Mutating a minibinder against a Pseudomonadota DNA-binding protein

The target was a DNA-binding protein from Pseudomonadota, possibly a single domain of it.

Target sequence: MRTFKSQIRFFSCFGLLFFSPLHLYAQSQQAIEVKEAYKYVGETMIVCGRIVSTKYLKRASGGPIFLNFGRDYPNQQMTGLIWFGRFSEYFSYKPEKFLKRKNVCVKGYISEHEGKTQMEIRTEKQIKLRE

Starting binder sequence: EEGELSEDEALIRMATSFELDQDPAGRKLSKEKREEVAKKMAKAEMKIIEEGSDNYAKEFDKAFERILKEYQ

Computed backbone of the complex, before any changes:
């Protein structure tokens, strides 16, 4: 009963290497602590840490909210970026107030700017409270 | 007189750099040029915010087009 299905699964596993963008994406989604996020610029990861402070620039283009992970500005280990002026309908709470001092895990693409690690967050579904 | 870059300007610069990494025209620029564009945009945006214009989006787009053109 399993012999035929096992062979199909072996073939499918080898085929995963040939749709490598999706395969690499799945491999890079393991959870990491935010202090390690700088090692994974260019990857989509689940990043876990404490949001120690927030800043809402309501009048700036896109109404961005910045979430400082691990340490306060300017020493944050990662900056979460929410374009709240554009994506407020995807949040059932005010992120700059609700998420402040919360332990969370956030799934997203890790990028960098002038050596500073960052992640865009578009919906609350990317954020899970830890604990 | 050169003061420290304000937190607001620094954060806007970071956000602009992120958007340029996603923008097709921005992706044609080298990383160094994108960072220069982000610096100029952050300064321009701070001025627009200080003015409190009701035409904020139009002033932003005008500045972005002009600054990006300098590097094409």
């Amino acid at each position: 009963m399993r012999t035929f299905k096992s062979q199909i699964r072996f073939f499918s596993c080898f085929g995963l290497l040939f749709f490598s963008p999706l395969h690499l994406y799945a491999q890079s989604q393991q959870a990491i602590e935010v202090k390690e996020a700088y090692k994974y610029v260019g990857e989509t990861m689940i990043v876990c840490g404490r949001i120690v402070s927030t800043k809402y620039l309501k009048r700036a283009s896109g109404g961005p909210i910045f979430l400082n992970f691990g340490r306060d500005y300017p020493n944050q280990q990662m900056t979460g970026l929410i374009w709240f002026g554009r994506f407020s309908e995807y949040f059932s709470y005010k992120p700059e107030k609700f998420l402040k001092r919360k332990n969370v895990c956030v799934k997203g693409y890790i990028s960098e700017h002038e050596g500073k690690t960052q992640m865009e967050i578009r919906t609350e579904k990317q954020i899970k409270l830890r604990e | 007189e050169e003061g420290e870059l304000s937190e607001d300007e620094a954060l806007i610069r970071m956000a602009t750099s992120f958007e340029l990494d996603q923008d097709p025209a921005g992706r044609k620029l080298s990383k160094e040029k994108r960072e220069e564009v982000a610096k100029k945009m952050a300064k321009a945006e701070m001025k627009i915010i200080e003015e409190g214009s009701d035409n904020y989006a139009k002033e932003f787009d005008k500045a972005f087009e002009r600054i990006l053109k300098e590097y094409q």

All structures and binding changes here were computed by a model, and none was measured.

The first trial applied Glu7→Asp + Asp8→Thr + Leu11→Phe to the starting binder, our initial template, and predicted affinity fell far below it. In the template's first helix, Glu7 lay against target Tyr73, Asp8 formed a salt bridge with target Lys55, and Leu11 touched target Lys55 and Phe66. The variant had no reliable pose, and no single mutation could be blamed.

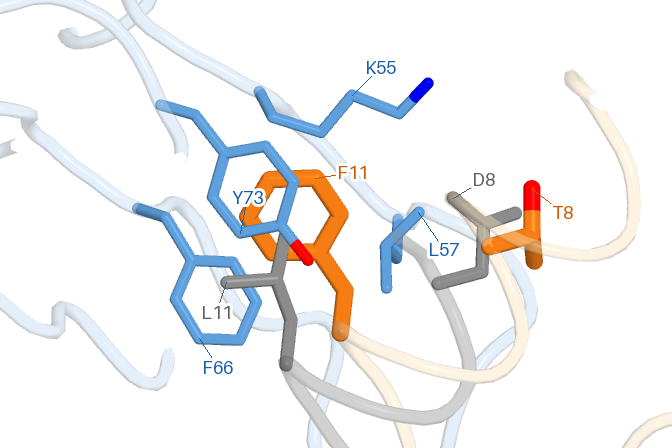
Leu11→Phe and Asp8→Thr near target Lys55, Leu57, Phe66 and Tyr73, with old side chains gray, new ones orange and target residues blue. Throughout, dashed lines are the polar contacts of just the one model drawn; the text follows the consensus of the predictions, so the two can differ.

The Met14→Phe variant was expected to bind about as well as the template. The first-helix methionine had met target Thr79, His113 and Gln118; the ring kept the latter two and reached Glu114 and Lys116. Binder Ser17 and Phe18 gained hydrogen bonds while Phe18 left target Glu120, apparently an even trade that did not displace the template.

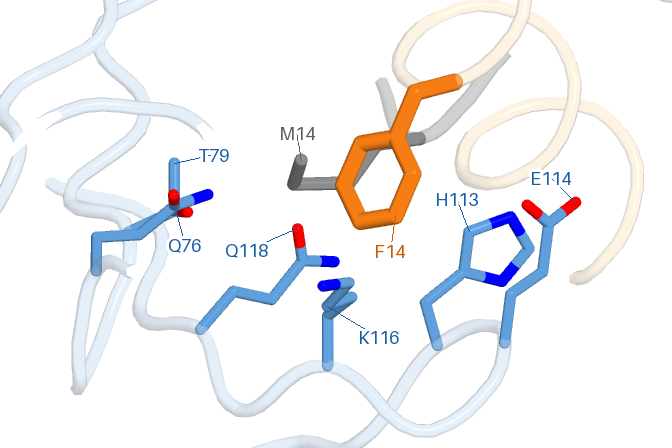
Met14→Phe with target Thr79, His113, Glu114, Lys116 and Gln118.

Leu11→Glu was predicted to be strongly destabilizing for binding. The model could not place this variant with confidence. Leucine had rested on target Phe66 and Lys55, and burying a carboxylate there probably cost more than the nearby lysine could repay.

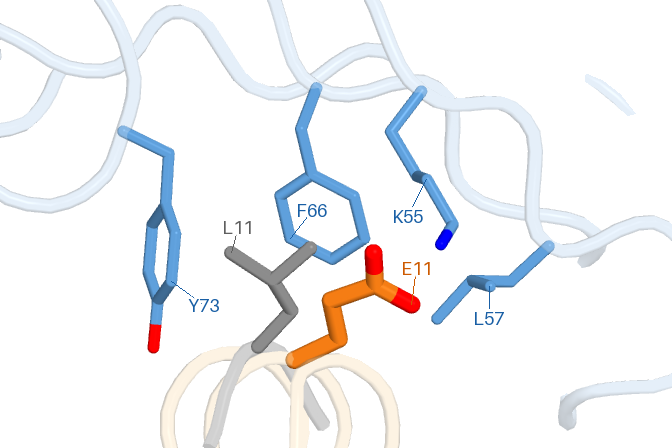
Leu11→Glu, laid onto the template's pose, with target Lys55, Leu57, Phe66 and Tyr73.

Computed affinity after Glu19→Trp stood about level with the template, which was retained. This first-helix position kept its contact with target Trp83 but gave up a salt bridge to target Arg86. Either that bridge mattered little or the indole made up for it.

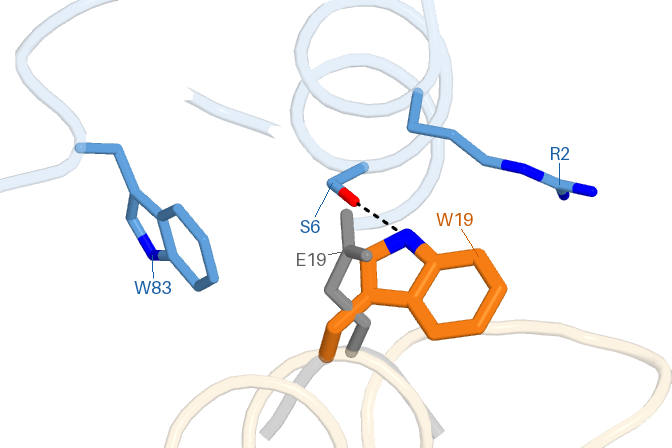
Glu19→Trp near target Arg2, Ser6 and Trp83, with the old binder laid onto the new pose.

The Leu11→Trp variant was predicted to bind far less tightly than the template. No dependable pose emerged. Tryptophan is hydrophobic like leucine, so its bulk was the likely difficulty beside target Lys55 and Phe66.

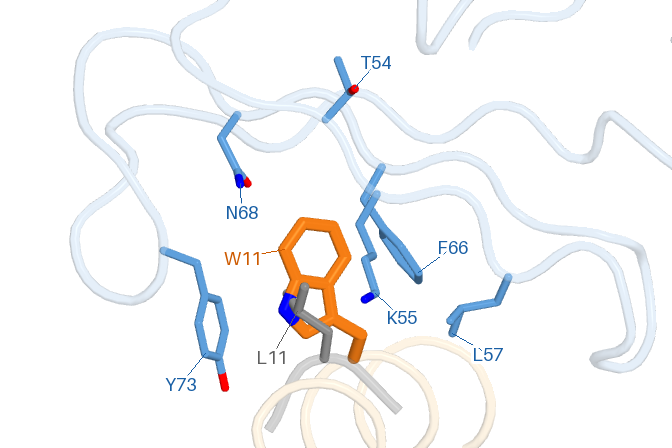
Leu11→Trp among target Lys55, Leu57, Phe66 and Tyr73.

Leu11→Gln + Met14→Ile + Ala15→Met came out as severely destabilizing in the modelled complex, whose geometry was uncertain. Ala15 had sat against target Phe66, Leu81 and Trp83, where methionine may not have fitted. The polar residue at binder position 11 or the branched one at 14 could also have been responsible.

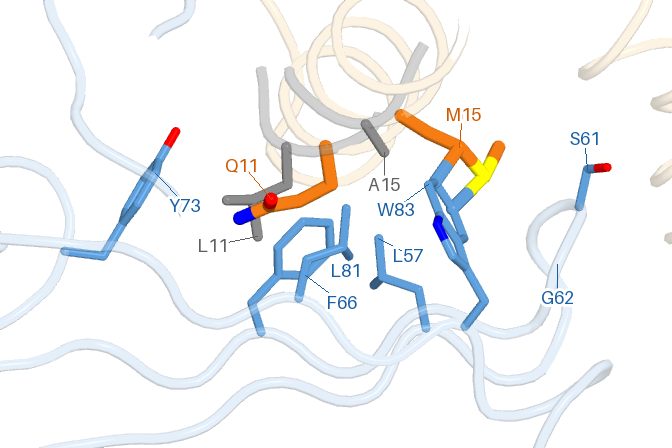
Ala15→Met and Leu11→Gln near target Leu57, Phe66, Tyr73, Leu81 and Trp83.

Predicted affinity after Glu45→Phe stood below the template's. From the binder's third helix, Glu45 had touched target Ala60 and hydrogen-bonded to the backbone of target Ser61. A phenyl ring cannot make that bond, which may be why the variant lacked a convincing pose.

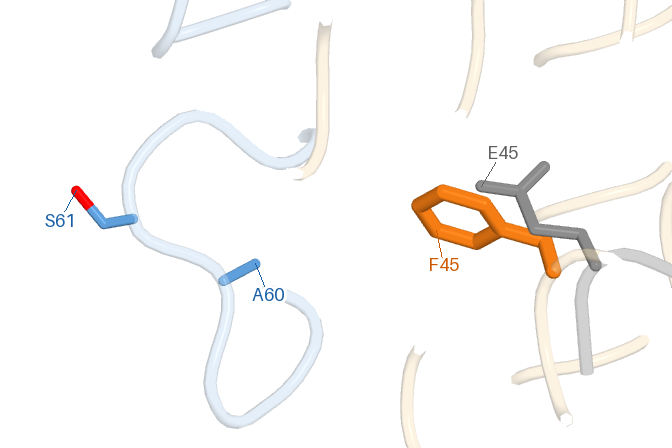
Glu45→Phe beside target Ala60 and Ser61.

With Glu7→Lys + Leu11→Val + Tyr56→Gly, the binder was expected to hold the target far less tightly, and it could not be docked reliably. The mutations reversed a charge beside target Tyr73, shortened the leucine, and removed a fourth-helix ring that had contacted target Ala60 and Ser61. Their effects could not be separated.

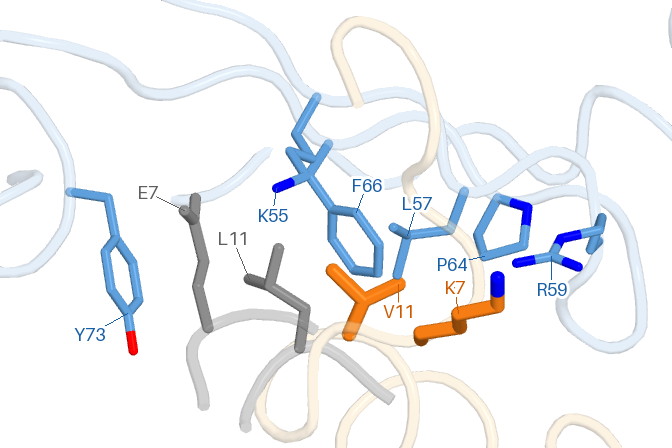
Leu11→Val and Glu7→Lys, laid onto the template's pose, with target Lys55, Leu57, Phe66 and Tyr73.

Ala57→Glu was predicted to be strongly stabilizing, and this variant became the template. The alanine, in the fourth helix, had made no consistent target contact, whereas glutamate hydrogen-bonded to the backbone of target Gly62. That hold on the loop plausibly outweighed the losses, as binder Tyr56 let go of target Ala60 and the Ser61 backbone, and binder Met14 left target Gln118.

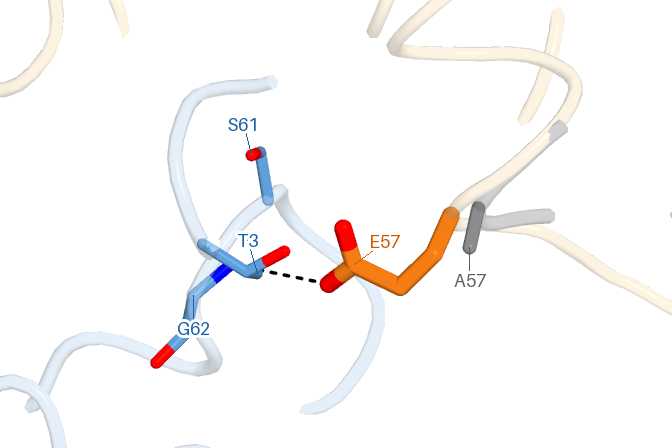
Ala57→Glu near target Thr3, Ser61 and Gly62, with the old binder laid onto the new pose.

Modelled affinity after Pro24→Thr remained about level with the new template, and the mutation was not kept. Neither residue, in the second helix, engaged the target consistently. Binder Asp21 gained a hydrogen bond to target His113 without evident benefit.

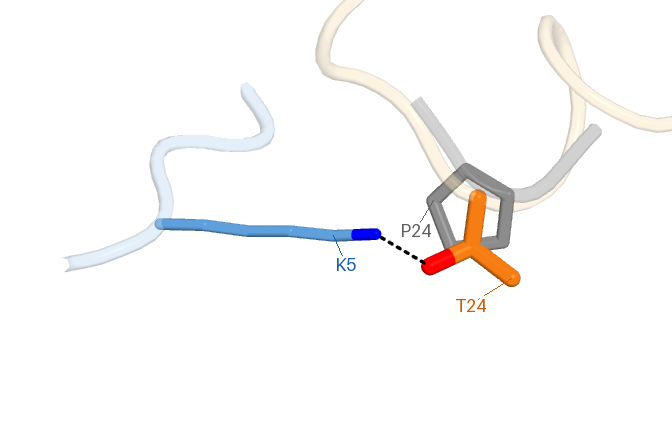
Pro24→Thr with target Lys5.

Met14→Phe, now on the template carrying Glu57, was predicted to bind far less tightly. Here methionine had lain against target Phe66 and Thr79. The ring left both for His113, Glu114, Lys116 and Gln118, and the pose shifted. Its contacts matched those of the earlier neutral trial, so the difference may have lain in the arrangement it disrupted.

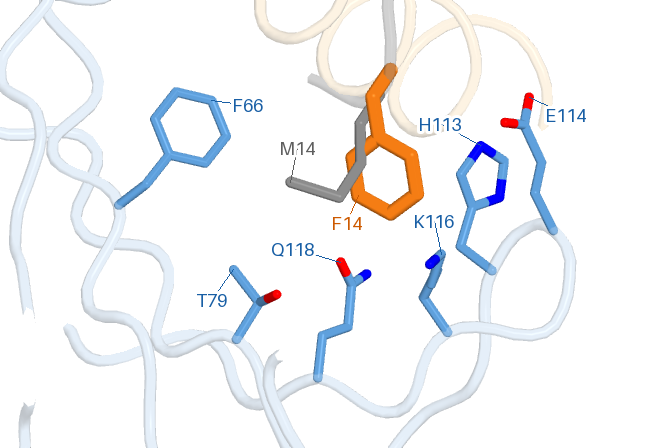
Met14→Phe with target Phe66, Thr79, His113, Glu114, Lys116 and Gln118.

The computed verdict on Glu45→Pro was strongly destabilizing, with no trustworthy pose. Proline could not supply the glutamate's hydrogen bond to the target Ser61 backbone, and it may also have distorted the third helix.

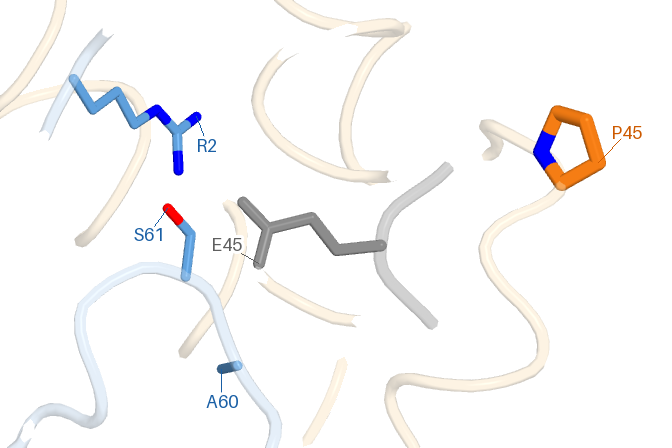
Glu45→Pro, laid onto the template's pose, with target Arg2, Ala60 and Ser61.

Predicted affinity after Glu45→Met stood far below the template's, and the binder's placement was again unresolved. Methionine suits a helix and has roughly glutamate's reach, so this pointed more clearly to a need for the carboxylate at target Ser61.

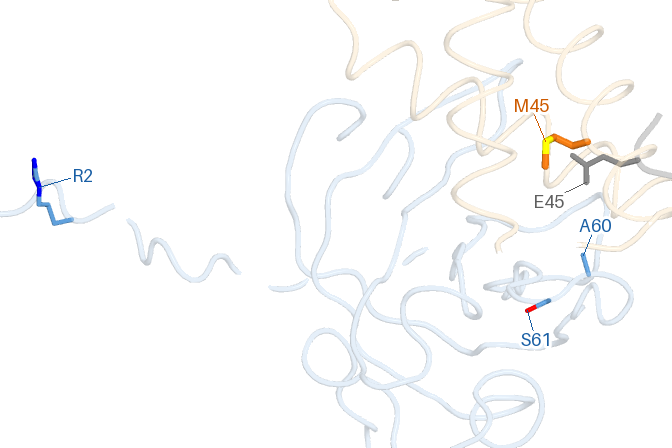
Glu45→Met near target Arg2, Ala60 and Ser61.

The Glu19→Leu variant was expected to bind less tightly than the template. Leucine touched target Met1 and Trp83 but lost the Arg86 salt bridge. Tryptophan had lost it harmlessly on the earlier template, so accompanying changes may have mattered more: binder Leu11 left target Tyr73, Met14 left target Phe66, and Ser17 switched its hydrogen bond from target His113 to Gln118.

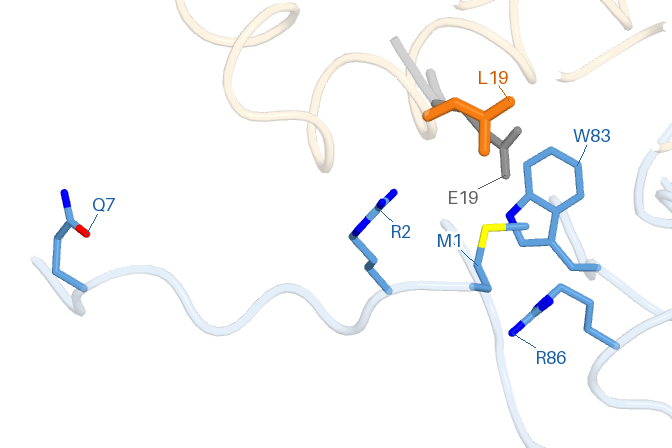
Glu19→Leu with target Met1, Arg2, Trp83 and Arg86.

Leu11→Ala was modelled as strongly destabilizing. In this template leucine touched target Lys55, Leu57, Phe66 and Tyr73, whereas alanine reached only Phe66. New contacts from binder Glu7 and Phe64 did not compensate. With the earlier substitutions, this suggested a site closely matched to leucine's size, shape and hydrophobicity.

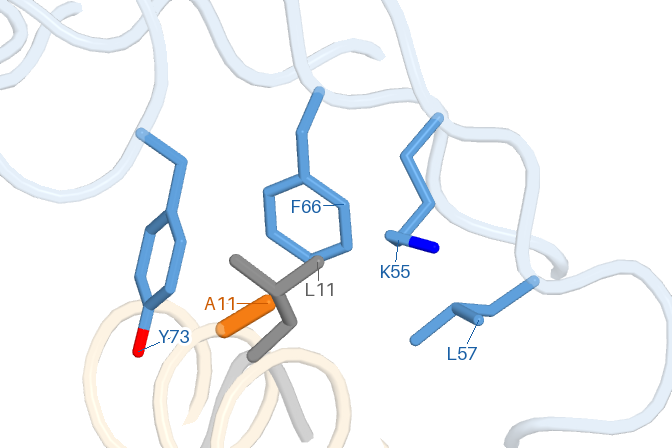
Leu11→Ala among target Lys55, Leu57, Phe66 and Tyr73.

Computed affinity after Asp23→Ser + Tyr56→Phe + Phe60→Ala stood below the template's. Binder position 23, in a loop, stayed off the target, and Phe56 leaned on target Arg59. In the fourth helix, Phe60 had covered target Arg59, Ala60 and Ser61, while alanine only grazed Ser61. That lost cover was a plausible cause, though it was not tested alone.

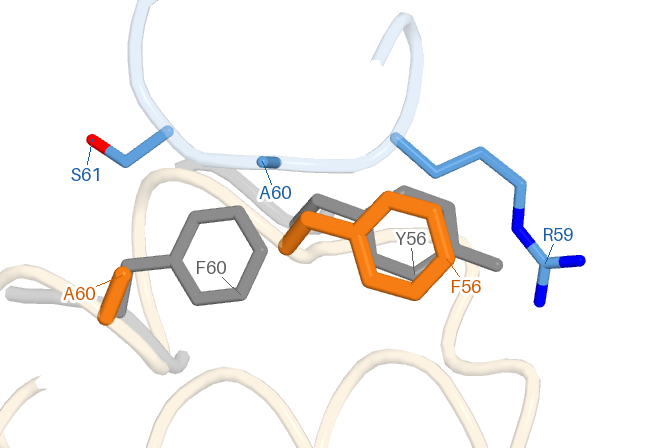
Phe60→Ala and Tyr56→Phe beside target Arg59, Ala60 and Ser61.

The Met14→Phe + Phe18→Val + Glu19→Met variant was predicted to bind more tightly than the template and replaced it. Phe14 gave up target Phe66 but kept Thr79 and added His113, Lys116 and Gln118. Val18 kept target Leu81 and exchanged Glu120 for His113 and Gln118. Met19 lost the Arg86 bridge but lay against target Phe4 and Trp83. Shrinking residue 18 may have made room for the ring one helical turn away, although no variant isolated that pairing.

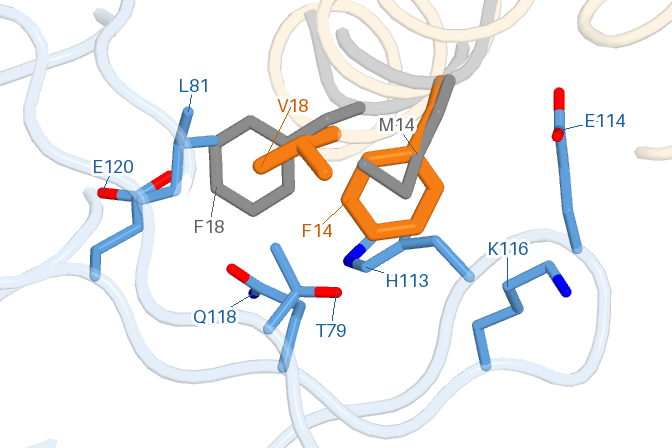
Met14→Phe and Phe18→Val with target Thr79, Leu81, His113, Lys116, Gln118 and Glu120.

That variant was the best overall, carrying Met14→Phe + Phe18→Val + Glu19→Met + Ala57→Glu. Its interface was confidently modelled, and its predicted binding was far stronger than that of the starting binder.

Final binder sequence: EEGELSEDEALIRFATSVMLDQDPAGRKLSKEKREEVAKKMAKAEMKIIEEGSDNYEKEFDKAFERILKEYQ

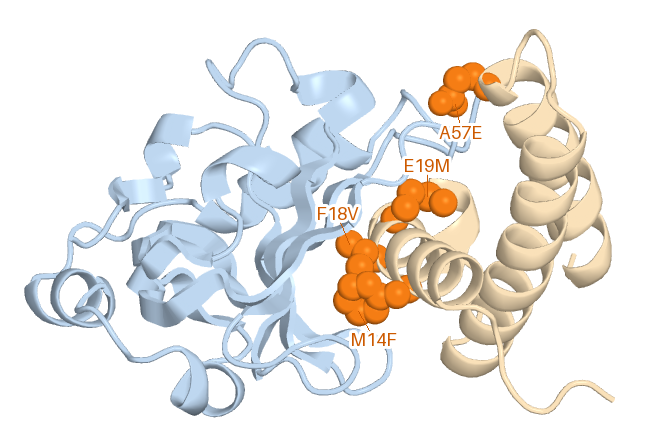
The final complex, with the target pale blue, the binder pale orange and side chains that differ from the start shown as orange spheres.

On this target, the predictions favored a first helix laying well-fitted hydrophobic side chains across the strands. Binder position 11 called for leucine against target Lys55, Leu57, Phe66 and Tyr73; much smaller, much larger and charged replacements are best avoided. Phe14, Val18 and Met19 were favored as a set, spanning target Thr79, Leu81, Trp83 and His113, whereas Phe14 alone was neutral or very costly depending on the template. The small Ala15 and the Asp8 salt bridge to target Lys55 persisted, though neither was tested separately.

At the target loop from Arg59 to Gly62, the predictions favored polar side chains able to meet the backbone, probably helped by aromatic cover from binder Phe60. Binder position 45 called for glutamate, with every nonpolar replacement faring worse. Glutamate at binder position 57 gave the largest predicted gain, although its bond to target Gly62 was not among the final model's contacts, so the reason for its benefit remained tentative.